A methionine in a surface loop of the target lies in the middle of this binding site, with a valine beside it, charged residues nearby and a greasy patch of helix and strand beyond. The target is a surface antigen domain-containing protein from Roseateles, possibly just one domain of it, and the binder is a nanobody.

Target sequence: MSAFAAGDFKVMRDNPFTRFNAADQALLQASIDKALLAEAEGQEQAWKNDKSRASGAVWGLARYQDKGQACRKLRVRNQFGKMISEGVFNFCKQPNGEWKLLGPDLEP

Starting nanobody: QVQLQESGGGLVQAGGSLRLSCVASGRTISNDETVWFRQAPGKERKFVAAILWLFTRYAESVKGRFTISRDNAKNTVHLQMNSLKPEDTAVYYCHSYDFRDDRHYWGKGTQVTVSS

Every structure and binding effect described here is computed, with nothing measured. Residues are numbered sequentially along each chain, without an antibody scheme. Changes are always to the nanobody, mostly in its binding loops, CDR1 to CDR3, and each trial is built on and compared with the best design so far.

Q: What happens when Trp53 in CDR2 is changed to His?

A: The variant outperforms the starting design in silico, and His53 is carried forward. Tryptophan spans the target's Phe17, Leu28, Ile32 and Val76, whereas histidine reaches only Phe17 and Leu28. Elsewhere, the nanobody's Asn31 settles against target Phe17 and Gln25, and its Phe37 meets target Phe4. The smaller ring may let neighbouring residues sit closer.

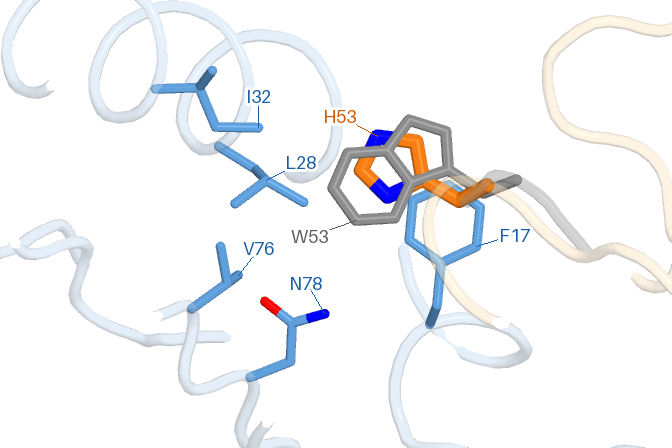
Trp53 to His near target Phe17, Leu28, Ile32 and Val76, with the old side chain gray, the new one orange and target residues blue. Throughout, dashed lines are the polar contacts of just the one model drawn; the text goes by what most predictions agree on, which may be fewer bonds.

Q: How do Thr56 to Phe and Arg57 to Leu fare together in CDR2?

A: The pair underperforms badly in silico, and no reliable complex is predicted. Thr56 rests on target Pro104. Arg57 lies against target Met12, hydrogen-bonds to the Val11 backbone and forms a salt bridge with Asp14. Leucine's side chain can make neither polar link, a plausible cost, but the bulk of Phe56 could also be responsible.

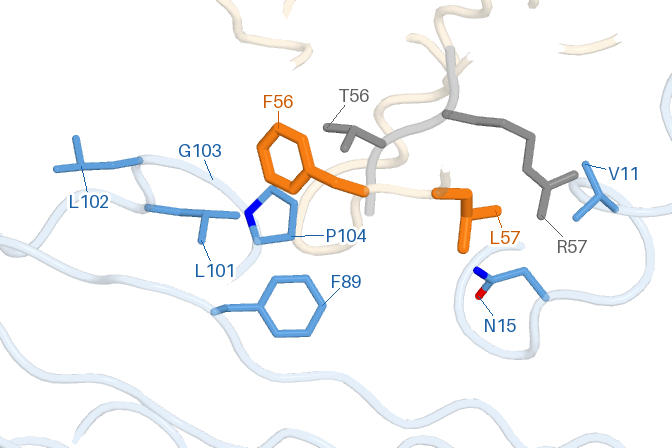
Thr56 to Phe and Arg57 to Leu, with target Val11, Asn15 and Pro104.

Q: What about His53 to Leu with Phe55 to His, also in CDR2?

A: This design greatly underperforms in silico. His53 touches target Phe17 and Leu28, and Phe55 touches target Ser85 and Phe89. The changes remove one ring and make the other more polar, but with no dependable model of the complex, their effects cannot be separated.

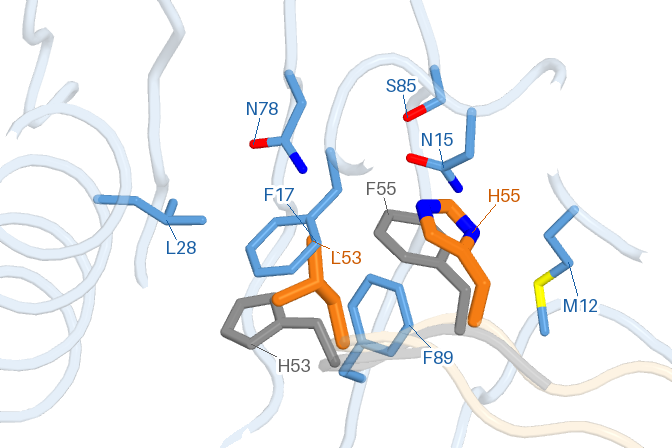
His53 to Leu and Phe55 to His, laid onto the earlier pose near target Phe17, Leu28, Ser85 and Phe89.

Q: What does His104 to Ser do in CDR3?

A: It outperforms the best design so far in silico, so Ser104 stays. Serine touches target Phe9, as histidine does. The nanobody's Tyr97 now reaches that ring too, while its Trp106 loses contact with it. A small side chain perhaps leaves Phe9 room to nestle against CDR3.

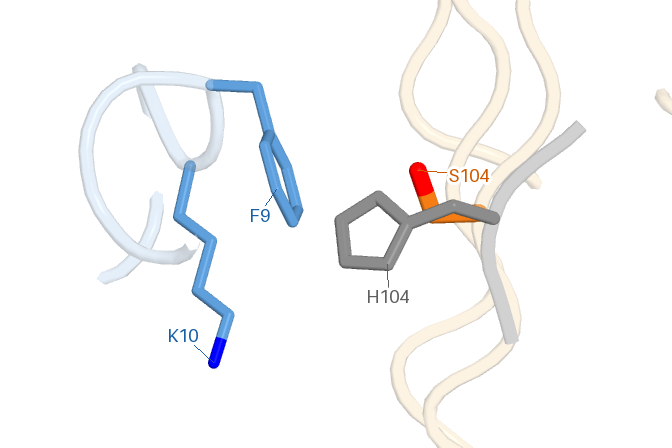
His104 to Ser beside target Phe9 and Lys10.

Q: And Asn31 to Met, in CDR1?

A: In silico, the change underperforms by a wide margin. Asn31 fits against target Phe17 and Gln25 and hydrogen-bonds to the latter. Methionine is longer and lacks the amide, which may be why its complex cannot be modelled with confidence.

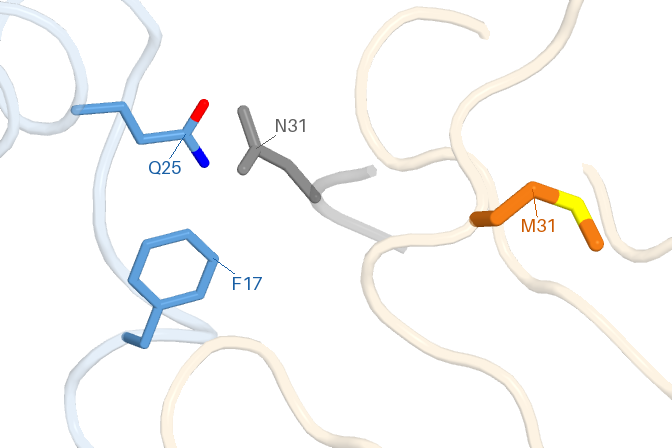
Asn31 to Met, laid onto the earlier pose beside target Phe17 and Gln25.

Q: How does Ile51 to Arg, in CDR2, turn out?

A: It underperforms heavily in silico. Isoleucine only grazes target Met12, and arginine only grazes Met12 and Leu101, so the contacts do not explain the drop. This position usually faces the nanobody's core, where a long charged chain could disturb the loop's support.

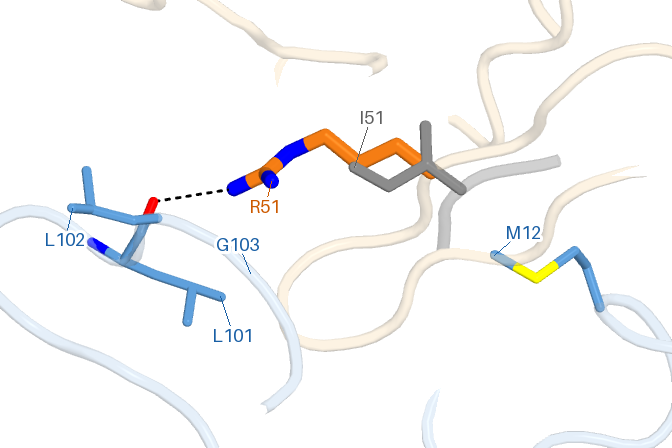
Ile51 to Arg near target Met12 and Leu101.

Q: What comes of Arg100 to Thr in CDR3?

A: The variant roughly matches the best design so far in silico, and Arg100 is retained. Arginine's hydrogen bond to target Gln25 gives way to threonine's contact with target Asn21. The nanobody's Tyr97 loses its hydrogen bond to target Lys10 and its contact with Phe9, which the nanobody's Trp106 touches again. Neither lost hydrogen bond seems essential.

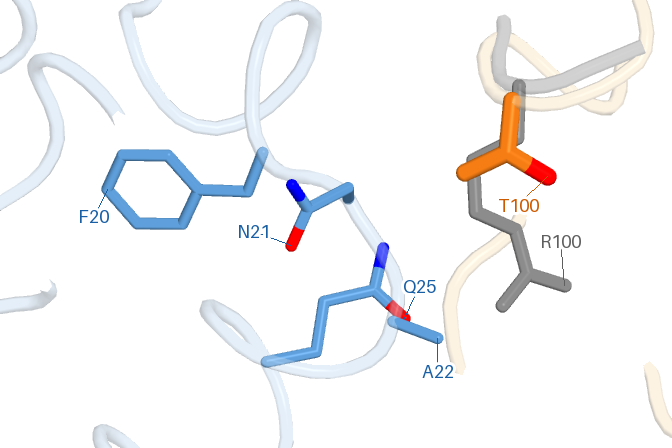
Arg100 to Thr near target Asn21 and Gln25.

Q: What if Leu54 in CDR2 is changed to Pro?

A: The design severely underperforms in silico, with no trustworthy placement on the target. Leucine sits among target Val76, Phe89 and Leu101, a hydrophobic patch on the strands. Proline has less reach and constrains the backbone, so it probably fills that patch poorly or bends the loop.

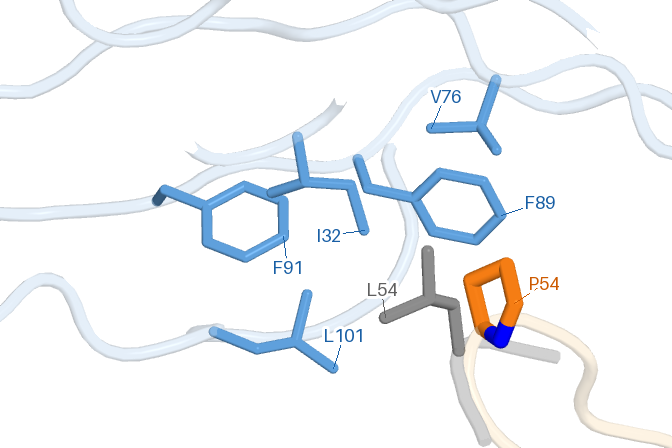
Leu54 to Pro, laid onto the earlier pose near target Val76, Phe89 and Leu101.

Q: How does Ser104 to Ile fare in CDR3?

A: It underperforms in silico, and serine remains. Serine lies against target Phe9, while isoleucine merely brushes target Ala6. The nanobody's Tyr97 also loses Phe9, and its Phe37 and Trp106 lose target Phe4, although its Leu54 gains target Phe91. The branched side chain may crowd the start of the target chain.

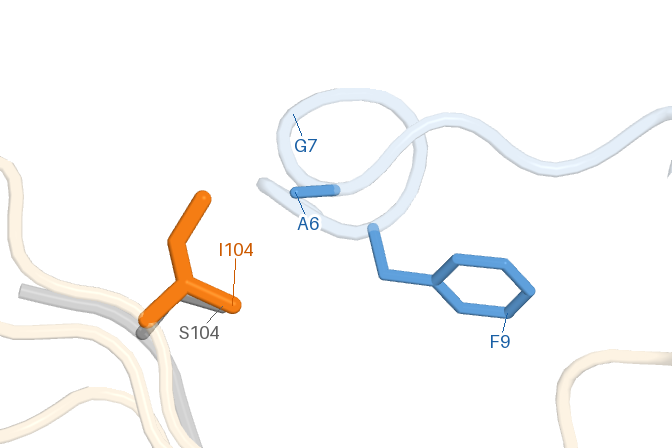
Ser104 to Ile near target Ala6, Gly7 and Phe9.

Q: What is the effect of Tyr58 to Asp in CDR2 with Phe99 to Tyr in CDR3?

A: Together they outperform the best design so far in silico, and both are adopted. Position 58 has no lasting target contact in either form. Tyr99 lies against target Lys10, Arg13 and Thr18 just as phenylalanine does, adding a hydroxyl that could suit these polar surroundings. The nanobody's Glu33 and Ala50 gain packing with target Met12, and its Phe55 with target Glu86. Neither change can be credited alone.

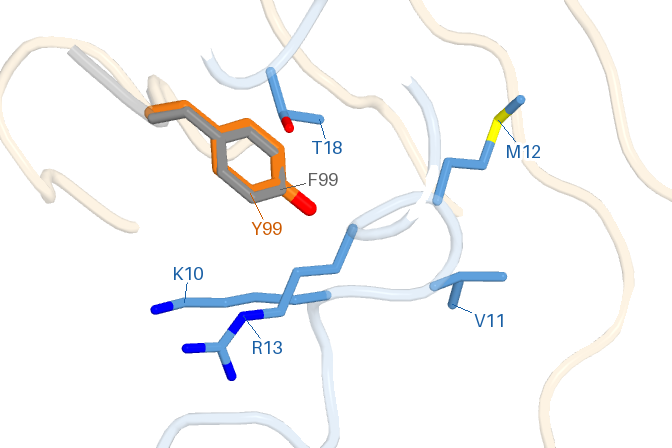
Phe99 to Tyr among target Lys10, Arg13 and Thr18.

Q: What follows from Ile51 to Leu in CDR2?

A: The variant sharply underperforms in silico, yielding no credible complex. Ile51 hardly meets target Met12, so lost contact is an unlikely cause. Since both leucine and arginine do poorly here, isoleucine's particular shape may hold CDR2 in position.

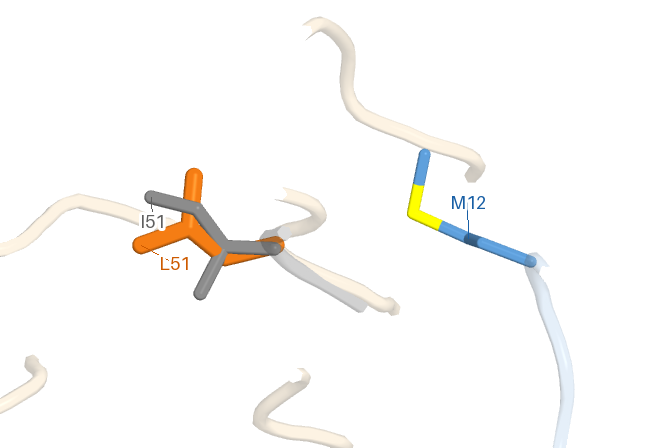
Ile51 to Leu, laid onto the earlier pose near target Met12.

Q: And Leu54 to Arg, in the same loop?

A: In silico it underperforms by a long way, and its binding mode is uncertain. Arginine would bring a charge to leucine's place among target Val76, Phe89 and Leu101. Taken with the proline result, this suggests the patch needs a nonpolar side chain long enough to fill it.

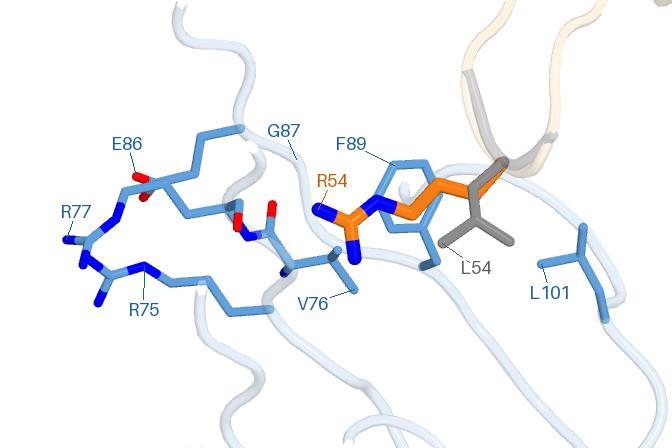
Leu54 to Arg, laid onto the earlier pose near target Val76, Phe89 and Leu101.

Q: What does Leu52 to Asn do in CDR2?

A: This change greatly underperforms in silico, leaving no convincing model of the complex. Leu52 nestles among target Met12, Asn15 and Phe17. Asparagine is similar in size but polar, so it is probably a poor partner for the methionine and the aromatic ring.

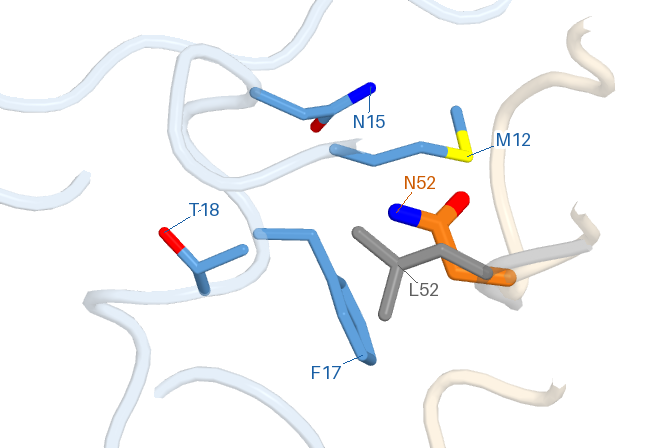
Leu52 to Asn, laid onto the earlier pose near target Met12, Asn15 and Phe17.

Q: How about Ser104 to Arg in CDR3?

A: Arginine underperforms serine in silico. It keeps the contact with target Phe9, while the nanobody's Phe55 gains target Asn15 and its Tyr99 gains a hydrogen bond to the target's Arg13 backbone. These contacts do not account for the decline. Histidine, isoleucine and arginine all trail serine here, which points to small size as its advantage.

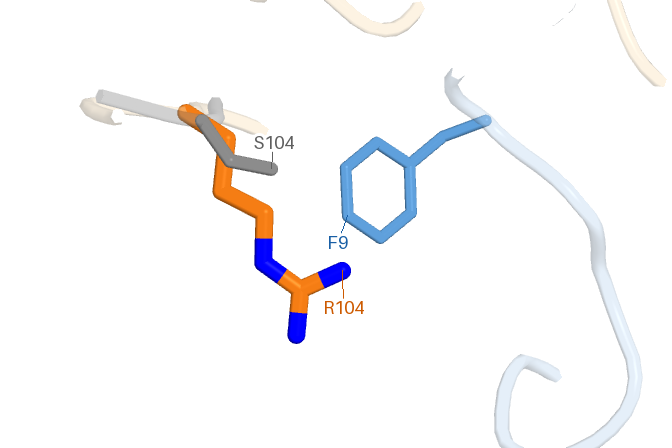
Ser104 to Arg beside target Phe9.

Q: What happens with Val35 to Glu, at the end of CDR1?

A: The design underperforms steeply in silico. Valine meets target Val11, whereas glutamate touches Phe9. The nanobody's Ala50 loses Val11 too, its Thr56 loses target Pro104, and its Arg57 loses packing with target Met12. A new hydrogen bond from its Tyr99 to the target's Arg13 backbone does not compensate. A charge likely spoils the greasy seat for Val11.

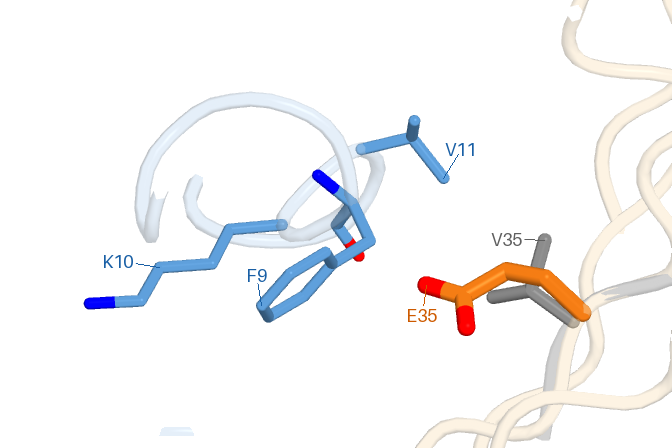
Val35 to Glu near target Phe9, Lys10 and Val11.

Q: How does Tyr99 to Thr turn out in CDR3?

A: It underperforms badly in silico, and no reliable binding mode emerges. Tyrosine's ring lies against target Lys10, Arg13 and Thr18. Threonine keeps a hydroxyl but is probably too short to span them.

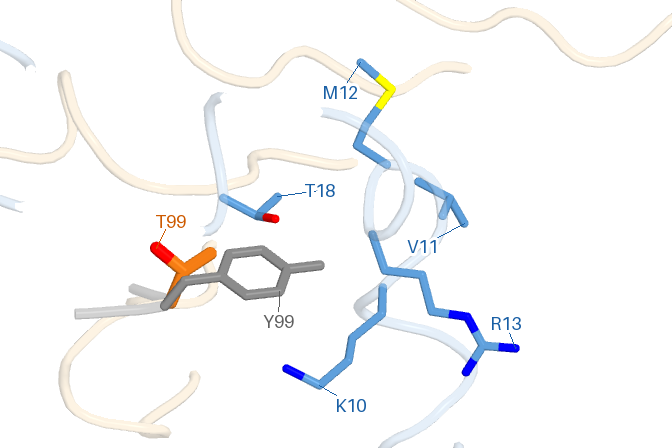
Tyr99 to Thr near target Lys10, Arg13 and Thr18.

Q: What about Glu33 to Ala in CDR1 with Tyr99 to Lys in CDR3?

A: In silico the combination underperforms severely, with no dependable complex. Glu33 lies along target Lys10, Val11 and Met12 and hydrogen-bonds to the backbone of the last two, which alanine's side chain cannot do. Lys99 would put a positive charge near target Lys10 and Arg13. Either change could be enough to explain the result.

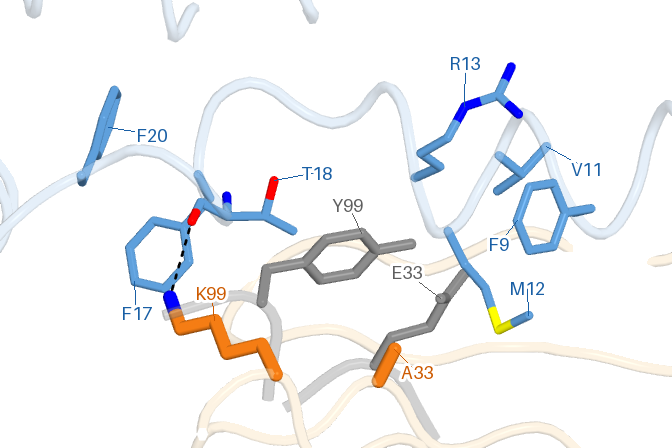
Glu33 to Ala and Tyr99 to Lys near target Val11, Met12, Arg13 and Thr18.

Q: What does Tyr99 to Gln do on its own?

A: It heavily underperforms in silico, and its placement is uncertain. Glutamine is longer than threonine and also polar, but neither offers a broad, flat face to target Lys10, Arg13 and Thr18. The aromatic ring shared by tyrosine and phenylalanine appears to be what matters.

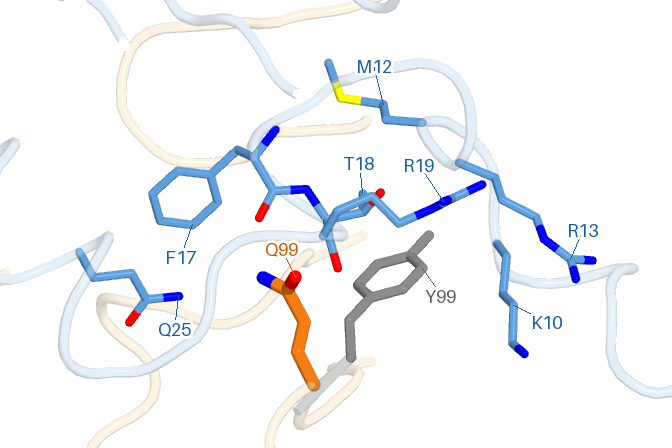
Tyr99 to Gln, laid onto the earlier pose near target Lys10, Arg13 and Thr18.

Q: What if His53 to Trp and Tyr99 to Phe restore the starting residues at both positions?

A: The pair underperforms by a large margin in silico. Trp53 again reaches target Ile32 and Val76 as well as Phe17 and Leu28, and Phe99 keeps tyrosine's partners. However, the nanobody's Asn31 loses packing with target Gln25, and its Glu33 and Ala50 lose packing with target Met12. This fits the earlier preference for His53, though the trial cannot divide the effect between the changes.

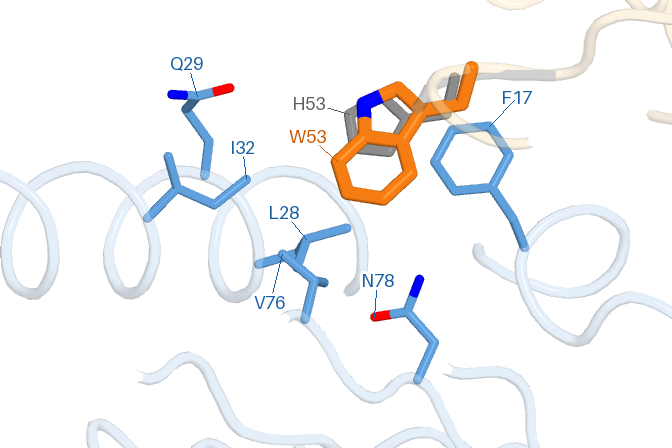
His53 to Trp near target Phe17, Leu28, Ile32 and Val76.

The best design overall carries Trp53 to His, Tyr58 to Asp, Phe99 to Tyr and His104 to Ser. It far outperforms the start in silico, and its interface is predicted with confidence.

Final nanobody: QVQLQESGGGLVQAGGSLRLSCVASGRTISNDETVWFRQAPGKERKFVAAILHLFTRDAESVKGRFTISRDNAKNTVHLQMNSLKPEDTAVYYCHSYDYRDDRSYWGKGTQVTVSS

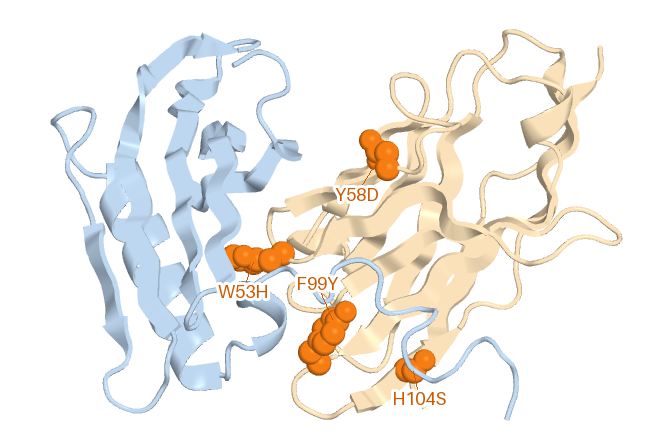
The final complex, with the target pale blue, the nanobody pale orange and side chains that differ from the start as orange spheres.

For this target, the predictions favor a nanobody that grips the loop from Phe9 to Asn15 while covering the neighbouring hydrophobic patch. The nanobody's Val35 and Leu52 give nonpolar support to target Val11 and Met12, and its Leu54 lies among target Val76, Phe89 and Leu101. Its Glu33 and Arg57 hydrogen-bond to the loop's backbone, with Arg57 also pairing with target Asp14, though neither is changed alone.

Around these, the models prefer an aromatic ring at nanobody position 99, histidine over tryptophan at 53, asparagine at 31 facing target Gln25, a small residue at 104 beside target Phe9, and isoleucine at 51. Position 100 accepts arginine or threonine. They disfavor charged or polar groups at 35, 52 and 54, proline at 54, bulk at 104 and loss of the ring at 99. A larger side chain that touches more of the target does not necessarily improve predicted binding.